A glutamate on a helix of the target, with two arginines close to it in the chain, gives this site its character. The target is an acyl carrier protein from Sporadotrichida, a group of ciliates. Around that acidic spot lie greasy side chains and a nearby loop that ends in a lysine. The binder is a nanobody. Every structure and every effect described here comes from computation; no experiment has tested any of them.

Target: MVRHDGEYYADPMNVSERFIRLVALHDNVKDPSAVTLKSSFDQLHLNSLDISEILLAAEREFDLEISDDDCESFHSVNDVVEFLVRNFHTK

Starting binder: QVQLVESGGGLVQAGDSLRLACAASGITSDLNAMGWFRQAPGKEREYIARIFWSLGSTYYADSVKGRYTISRDNAKNTAYLQMNSLKPEDTANYYCAAEVLGYSESPDDGFDYWGQGTQVTVSS

Computed backbone of the complex, before any changes:
């Protein structure tokens, strides 16, 4: 069931915009305007520490926990957005 | 499909302002973002600005930051680019682009649909 009225986190376009903002604001992202759903973290030149910082920000933004196994599965911006959309429906 | 139509281009003097519009039509229910690019003769296409459709976040290339403003009217499915303090080096064909969520065949800079362009010429 899609809970989009009071459950803004389940709206894929809302989640996408919010997460891309977190990536674009990160200190080591050189060109915030280049971040898209298709961007890989490698293409953005982000190392594992950068990615961990971004994912910690996402945990706070979306009020959830991201397991170490899930963190290791993320290679692109879209990978994280799909995870966030799936997991915020259940909250 | 989404169709994009740009308007508002023209010939202006250095220092002038100009406002471009891009109207989206067709199936727009998954419209995630709209952006503007430009291409001068003999140069590669340059990203200049993007606005997200849900919350309205905006992003700008450094080359236009502070001079250009992107905005949107969700009711009209239209994005606007206000260009101020124009310089001769801003002369280019300006293209509107749209990103739709869930479309997997997006070969160009993350955008799925493109307009035909509108020419902006800034004389010195």
């Amino acid at each position: 069931m899609v809970r989009h009225d009071g459950e803004y986190y389940a709206d894929p376009m809302n989640v996408s915009e919010r997460f891309i903002r977190l990536v674009a604001l990160h200190d080591n992202v050189k060109d915030p305007s280049a971040v898209t759903l298709k961007s890989s973290f490698d293409q953005l030149h982000l190392n594992s520490l950068d990615i961990s910082e971004i994912l910690l920000a996402a945990e706070r933004e979306f009020d959830l926990e991201i397991s170490d196994d899930d963190c290791e599965s993320f290679h692109s911006v879209n990978d994280v957005v799909e995870f966030l959309v799936r997991n915020f429906h259940t909250k | 499909q989404v169709q994009l139509v740009e308007s508002g281009g023209g010939l202006v003097q250095a220092g002038d302002s100009l406002r471009l519009a891009c109207a989206a039509s067709g199936i727009t229910s998954d419209l995630n973002a709209m952006g503007w690019f430009r291409q001068a003769p003999g140069k590669e296409r340059e990203y200049i600005a993007r606005i997200f459709w849900s919350l309205g976040s905006t992003y700008y290339a450094d080359s236009v930051k502070g001079r250009y403003t992107i905005s949107r009217d969700n009711a009209k499915n239209t994005a606007y680019l206000q260009m101020n303090s124009l310089k001769p080096e801003d002369t280019a064909n300006y293209y509107c682009a749209a990103e739709v969520l869930g479309y997997s065949e997006s070969p160009d800079d993350g955008f799925d649909y493109w307009g035909q362009g509108t020419q902006v010429t800034v004389s010195s």

Numbering runs sequentially along each chain. The glutamate is Glu17 of the target, its arginines are Arg18 and Arg21, and the loop runs through Val35, Thr36, Leu37 and Lys38. In the starting model, the binder's second CDR loop lies against the Glu17 helix, and its third CDR reaches toward Pro12, Met13 and Lys38. Each mutant is compared with the working design and takes its place only if predicted to bind better.

Mutant 1: leucine 101 to glycine

Leu101 sits in the binder's CDR3, where its side chain rests against target Pro12 and Met13. The replacement removes that side chain entirely. Swapped into the working design, the leucine 101 to glycine change is predicted to impair binding to the target severely. The model no longer places the complex with confidence, so there are no new contacts to read. Losing the greasy surface that met Pro12 and Met13 is a likely reason. Leu101 stays.

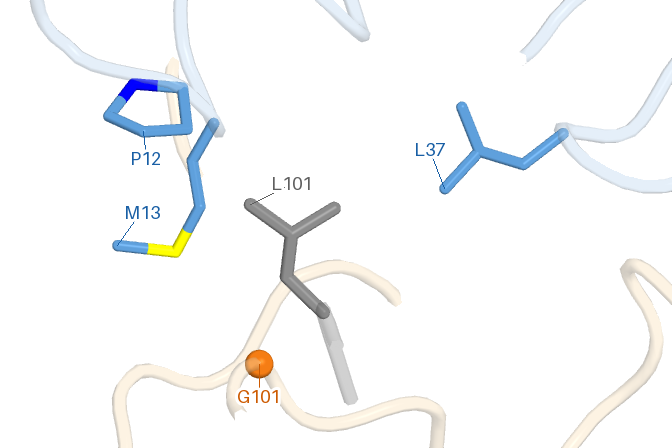
Leucine 101 to glycine, laid onto the earlier design's pose, with the old side chain gray, the new one orange, and target Pro12, Met13 and Leu37 blue. In every panel, a dashed line is a polar contact in that particular model; the discussion ignores those that don't recur across predictions.

Mutant 2: tryptophan 53 to threonine

Trp53 is in the binder's CDR2 and, despite its size, only grazes target Glu17. Annotation for tryptophan 53 to threonine: predicted affinity-enhancing, by a clear step. Thr53 makes only glancing contact with Met13 and Glu17, so the contacts do not account for the gain. One possibility is that a large greasy ring with little to pack against is a poor use of this position. Thr53 enters the working design.

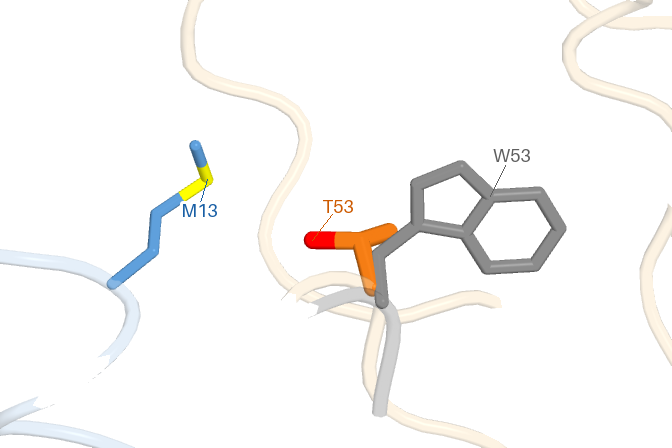
Tryptophan 53 to threonine, with target Met13.

Mutant 3: tyrosine 103 to serine

Tyr103, in CDR3, has no lasting contact with the target. Computed binding affinity following tyrosine 103 to serine turns out higher. The backbone of Ser103 now hydrogen-bonds to target Lys38, and the binder's Pro107 comes to rest against the same lysine. The smaller side chain may let the CDR3 loop settle closer to Lys38. Ser103 is kept, alongside Thr53.

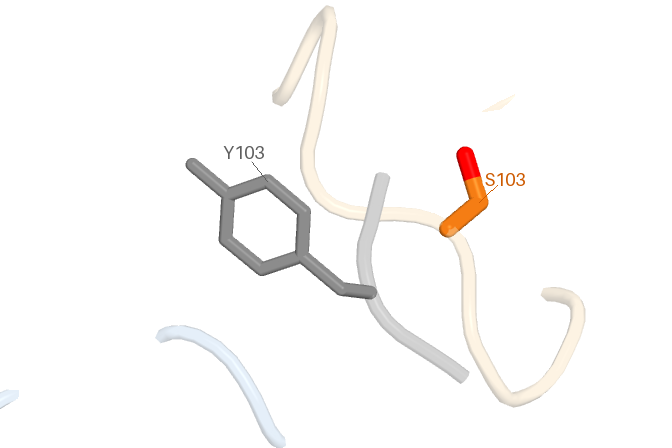
Tyrosine 103 to serine, with the old binder laid onto the new pose and no target residue close enough to be drawn.

Mutant 4: phenylalanine 52 to tyrosine

Phe52 of CDR2 packs against target Glu17 and Ile20. The replacement keeps the ring and adds a hydroxyl group. Once phenylalanine 52 to tyrosine is introduced, the modelled interaction between binder and target weakens greatly. No trustworthy arrangement of the complex emerges, so the fate of the ring is unknown. The added polar group may sit badly in a place that suits a plain greasy ring. Phe52 stays.

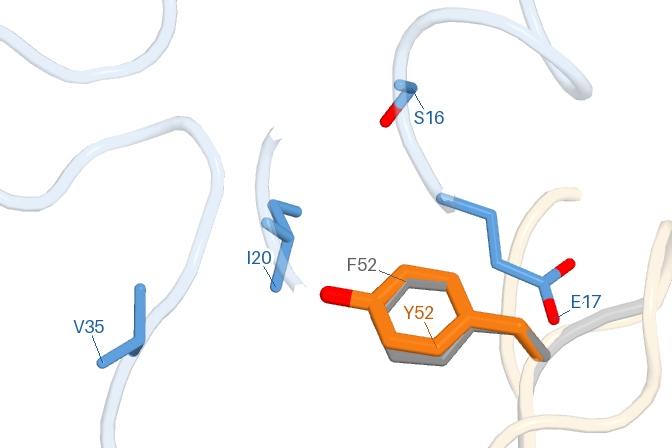
Phenylalanine 52 to tyrosine, laid onto the earlier design's pose, with target Ser16, Glu17, Ile20 and Val35.

Mutant 5: asparagine 32 to phenylalanine

Asn32, in CDR1, hydrogen-bonds to target Ser16. Swapped into the working design, the asparagine 32 to phenylalanine change is predicted to impair binding to the target. Yet Phe32 touches more than Asn32 did: Met13, Ser16, Glu17, Ile20 and Leu37. The contact list therefore does not explain the loss, though the ring may be too bulky to fit here without strain. Asn32 stays.

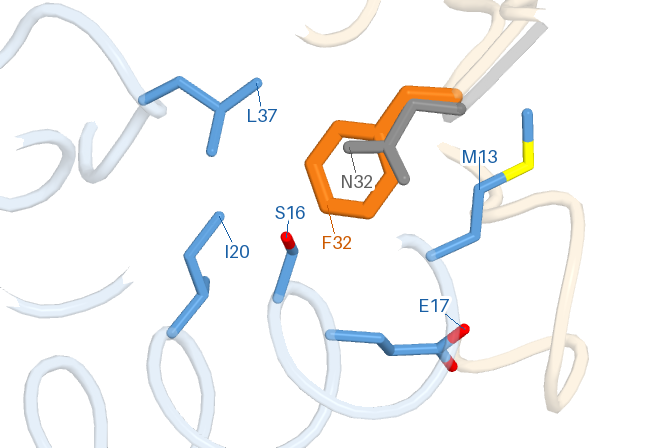
Asparagine 32 to phenylalanine, with target Met13, Ser16, Glu17, Ile20 and Leu37.

Mutant 6: asparagine 32 to leucine, with serine 57 to aspartate

Asn32 again starts with its hydrogen bond to Ser16. Ser57, in CDR2, packs on target Glu17 and hydrogen-bonds to it through both backbone and side chain. Annotation for the paired replacement: predicted affinity-enhancing. Leu32 packs on Met13, Ser16 and Leu37. Asp57 keeps its backbone bond to Glu17 and forms a salt bridge with Arg21, although its negative charge also lies near that of Glu17. The binder's Ser54 gains a hydrogen bond to Asn14, while Glu99 gives up its packing on Leu37. The attraction to Arg21 may outweigh the repulsion from Glu17, but the two replacements arrive together and their shares cannot be separated. Both are carried forward.

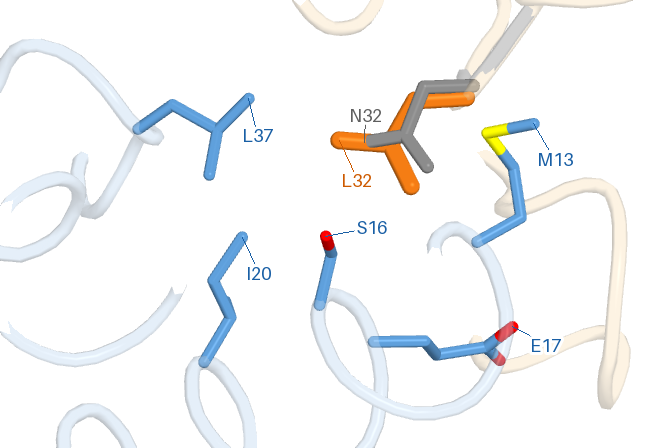
Asparagine 32 to leucine, with target Met13, Ser16, Glu17, Ile20 and Leu37.

Mutant 7: serine 103 to proline

In the current model, Ser103 has only a slight touch on target Lys38. Modelled binding affinity following serine 103 to proline turns out about unchanged. Pro103 has no lasting contact with the target, which suggests that the brush with Lys38 contributes little. Ser103 stays.

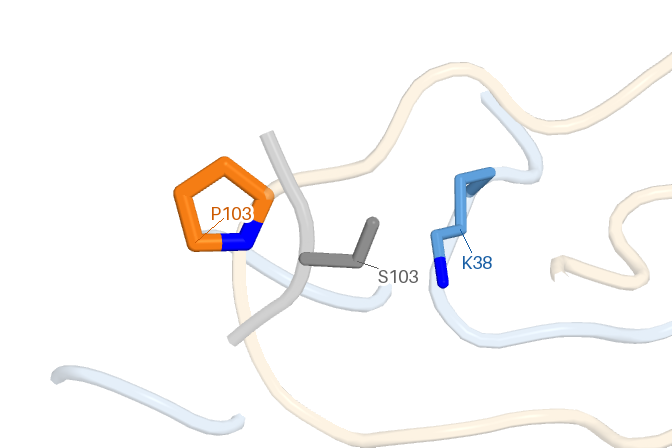
Serine 103 to proline, with target Lys38.

Mutant 8: arginine 50 to leucine

Arg50, in CDR2, uses its side chain to hydrogen-bond to the target's backbone at Ser33 and Val35. Once arginine 50 to leucine is introduced, the interaction is predicted to weaken. Leu50 finds no stable partner on the target, and Ser54 loses its contacts with Asn14. Leucine's side chain cannot form hydrogen bonds, which probably explains much of the loss. Arg50 stays.

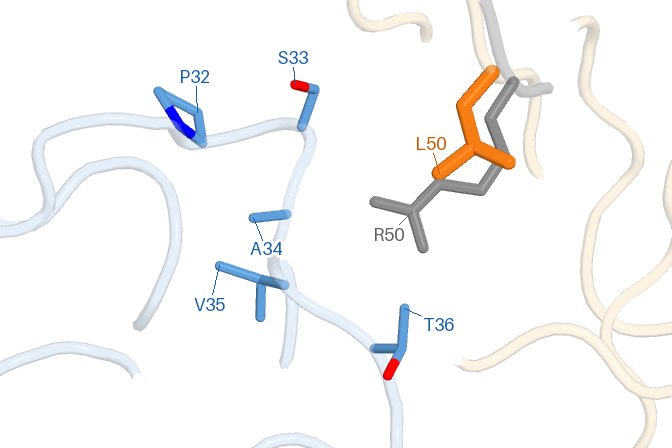
Arginine 50 to leucine, with target Pro32, Ser33, Ala34, Val35 and Thr36.

Mutant 9: serine 54 to arginine, with glycine 56 to lysine

Both positions are in CDR2. Ser54 packs on target Met13 and Asn14, hydrogen-bonds to Asn14, and bonds to Glu17 through its backbone. Gly56 also makes a backbone bond to Glu17. Swapped into the working design, the paired change is predicted to impair binding to the target. Arg54 does gain a salt bridge with Asp11 and still reaches Glu17, but Lys56 only skims Glu17, and the neighboring Asp57 loses its contacts with that residue. The two larger side chains may disturb the loop's fit along the helix; which of them matters more is not resolved. Ser54 and Gly56 stay.

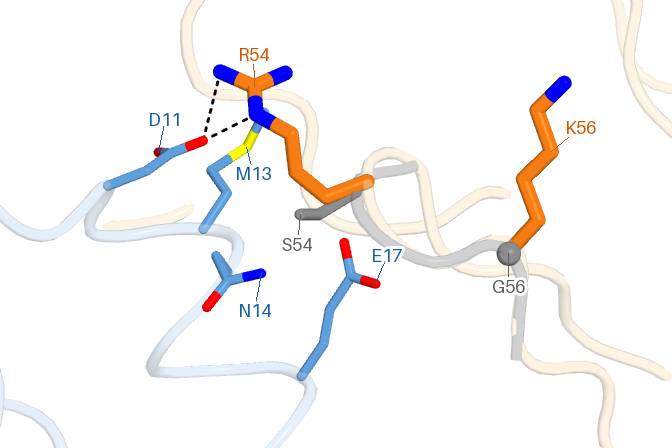
Serine 54 to arginine and glycine 56 to lysine, with target Asp11, Met13, Asn14 and Glu17.

Mutant 10: leucine 101 to tyrosine

Leu101 now packs on target Pro12, Met13 and Leu37. Annotation for leucine 101 to tyrosine: predicted affinity-enhancing. Tyr101 holds on to Pro12 and Leu37, gives up Met13 and reaches Val81. The larger aromatic side chain probably covers this greasy patch more fully. Tyr101 joins the working design.

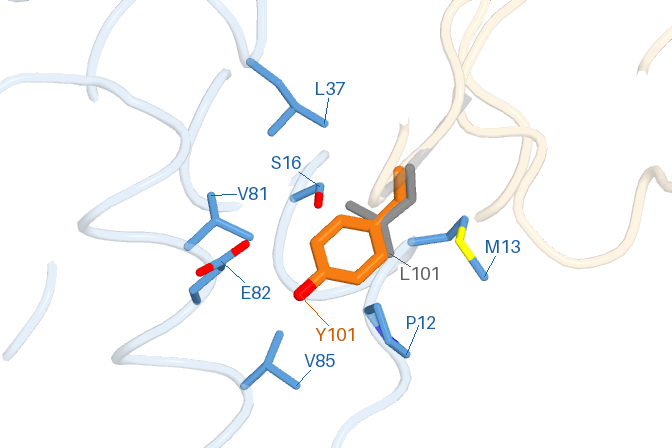
Leucine 101 to tyrosine, with target Pro12, Met13, Ser16, Leu37, Val81, Glu82 and Val85.

Mutant 11: phenylalanine 52 to asparagine

Phe52 still packs on target Glu17 and Ile20. This replacement swaps its ring for a small polar side chain. Predicted binding affinity following phenylalanine 52 to asparagine turns out far lower. The model cannot settle on a binding arrangement. Asparagine offers little greasy surface to Ile20, a plausible cause. Phe52 stays.

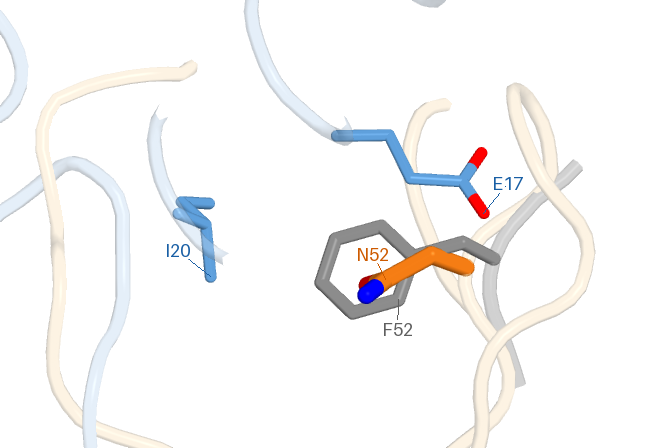
Phenylalanine 52 to asparagine, laid onto the earlier design's pose, with target Glu17 and Ile20.

Mutant 12: aspartate 30 to tyrosine

Asp30, in CDR1, makes only marginal contact with target Met13. Once aspartate 30 to tyrosine is introduced, the modelled interaction persists essentially unaltered. Tyr30 packs properly on Met13, yet this brings no predicted benefit, and the contacts do not say why. Asp30 stays.

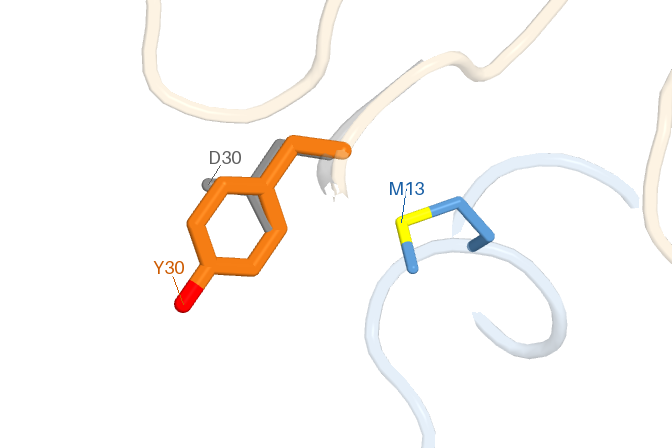
Aspartate 30 to tyrosine, with target Met13.

Mutant 13: glutamate 105 to glutamine

Glu105, in CDR3, has no stable contact with the target. The replacement removes its negative charge while nearly preserving its size. Swapped into the working design, the glutamate 105 to glutamine change is not predicted to alter binding appreciably. Gln105 makes no stable contact either, so the charge here seems to matter little. Glu105 stays.

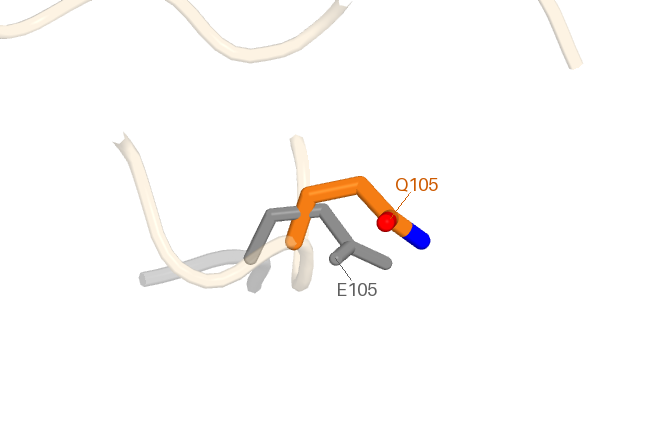
Glutamate 105 to glutamine, with no target residue close enough to be drawn.

Mutant 14: tyrosine 59 to glutamine

Tyr59, at the far end of CDR2, packs on target Ala24 and Ser33. Annotation for tyrosine 59 to glutamine: predicted strongly affinity-reducing. The complex can no longer be modelled reliably. Glutamine has no aromatic ring to lay against Ala24 and Ser33, which may be what costs the design its hold. Tyr59 stays.

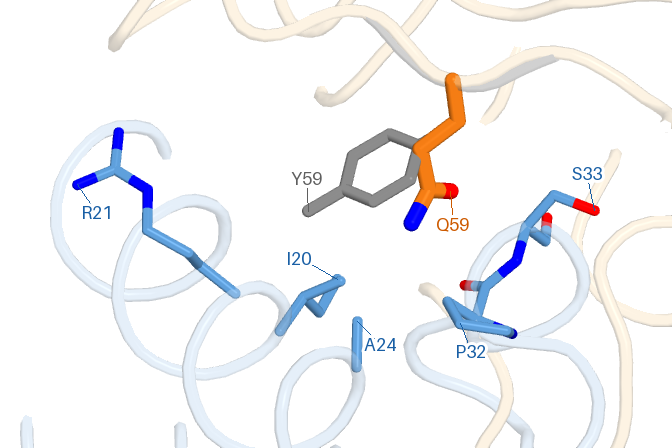
Tyrosine 59 to glutamine, laid onto the earlier design's pose, with target Ile20, Arg21, Ala24, Pro32 and Ser33.

Mutant 15: leucine 32 to valine

Leu32 packs on target Met13, Ser16 and Leu37. Expected binding affinity following leucine 32 to valine turns out about unchanged. The shorter Val32 keeps Met13 and Ser16 but lets go of Leu37. Elsewhere in the binder, Glu99 picks up Leu37, and Tyr101 adds Glu82 and Val85. These gains may offset the loss. Leu32 stays.

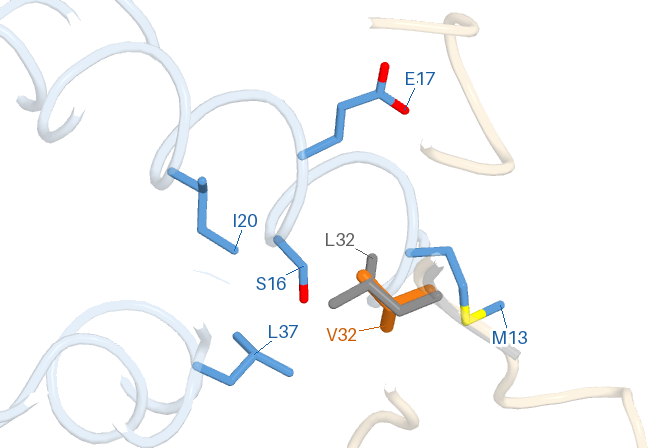
Leucine 32 to valine, with target Met13, Ser16, Glu17, Ile20 and Leu37.

Mutant 16: aspartate 57 to proline, with aspartate 112 to glutamate

Asp57 bonds to target Glu17 through its backbone and forms a salt bridge with Arg21. Asp112, in CDR3, forms another with Lys38. The first replacement removes a charge; the second keeps the charge on a longer side chain. Once the pair is introduced, the interaction is predicted to weaken drastically. No dependable pose remains. Loss of the charge facing Arg21 may contribute, but the pair does not show which replacement does the damage. Both aspartates stay.

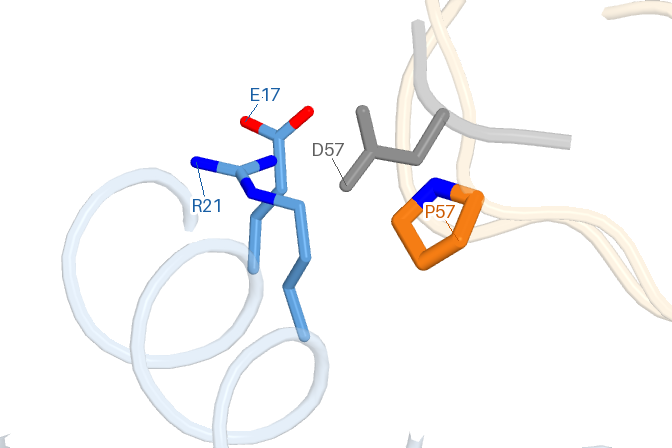
Aspartate 57 to proline, with target Glu17 and Arg21.

Mutant 17: glycine 110 to phenylalanine

Gly110, in CDR3, comes just within reach of target Thr36. Swapped into the working design, the glycine 110 to phenylalanine change is predicted to impair binding to the target severely. The model finds no convincing placement for the complex. A large ring probably has no room where glycine sits. Gly110 stays.

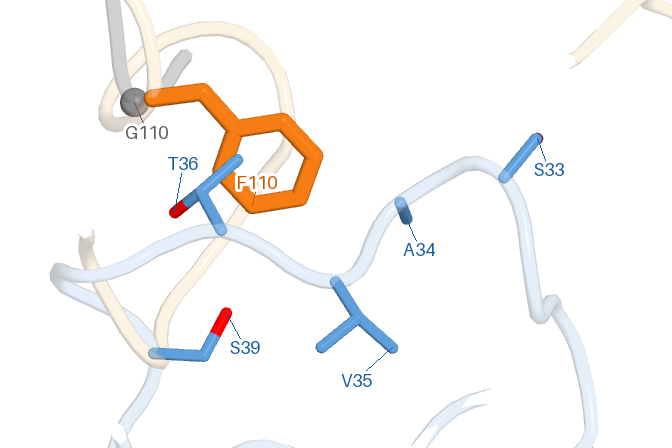
Glycine 110 to phenylalanine, laid onto the earlier design's pose, with target Ser33, Ala34, Val35, Thr36 and Ser39.

The final design

The working design is now the best overall, and it is predicted to bind far better than the starting binder. It carries Leu32, Thr53, Asp57, Tyr101 and Ser103, and its modelled interface is confident.

Final binder: QVQLVESGGGLVQAGDSLRLACAASGITSDLLAMGWFRQAPGKEREYIARIFTSLGDTYYADSVKGRYTISRDNAKNTAYLQMNSLKPEDTANYYCAAEVYGSSESPDDGFDYWGQGTQVTVSS

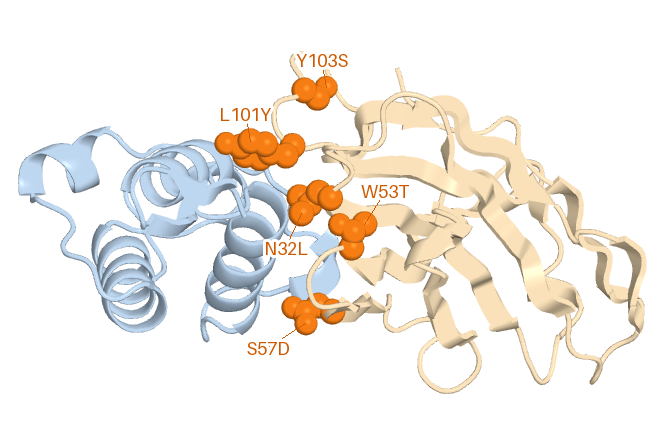
The whole final complex, with the target pale blue, the binder pale orange, and the side chains that differ from the start shown as orange spheres.

What this target wants from a binder

The predictions favor aromatic side chains at two CDR2 positions: phenylalanine at 52, against Glu17 and Ile20, and tyrosine at 59, against Ala24 and Ser33. Position 52 tolerates neither tyrosine nor asparagine, and glutamine fails at 59. Position 50 favors arginine, whose side chain holds the target's backbone at Ser33 and Val35.

Position 101 wants a side chain with reach for the patch around Pro12 and Leu37: tyrosine is predicted to do better than leucine, and glycine fails. At 32, leucine and valine look equivalent and phenylalanine looks worse, though leucine proved itself only together with Asp57. That aspartate is well placed for Arg21, but its own share of the gain is unproven. Asp112 meets Lys38, and its separate importance is likewise open.

The predictions advise against bulk at 110, and against placing arginine at 54 and lysine at 56 together, where the loop runs close to Glu17. Large aromatics also look wasteful at 53 and 103, where threonine and serine do better. Positions 30 and 105 tolerated the single change tried at each, so they look like poor places to seek gains. Extra contacts alone are no guide: Phe32 and Tyr30 both add them without any predicted benefit.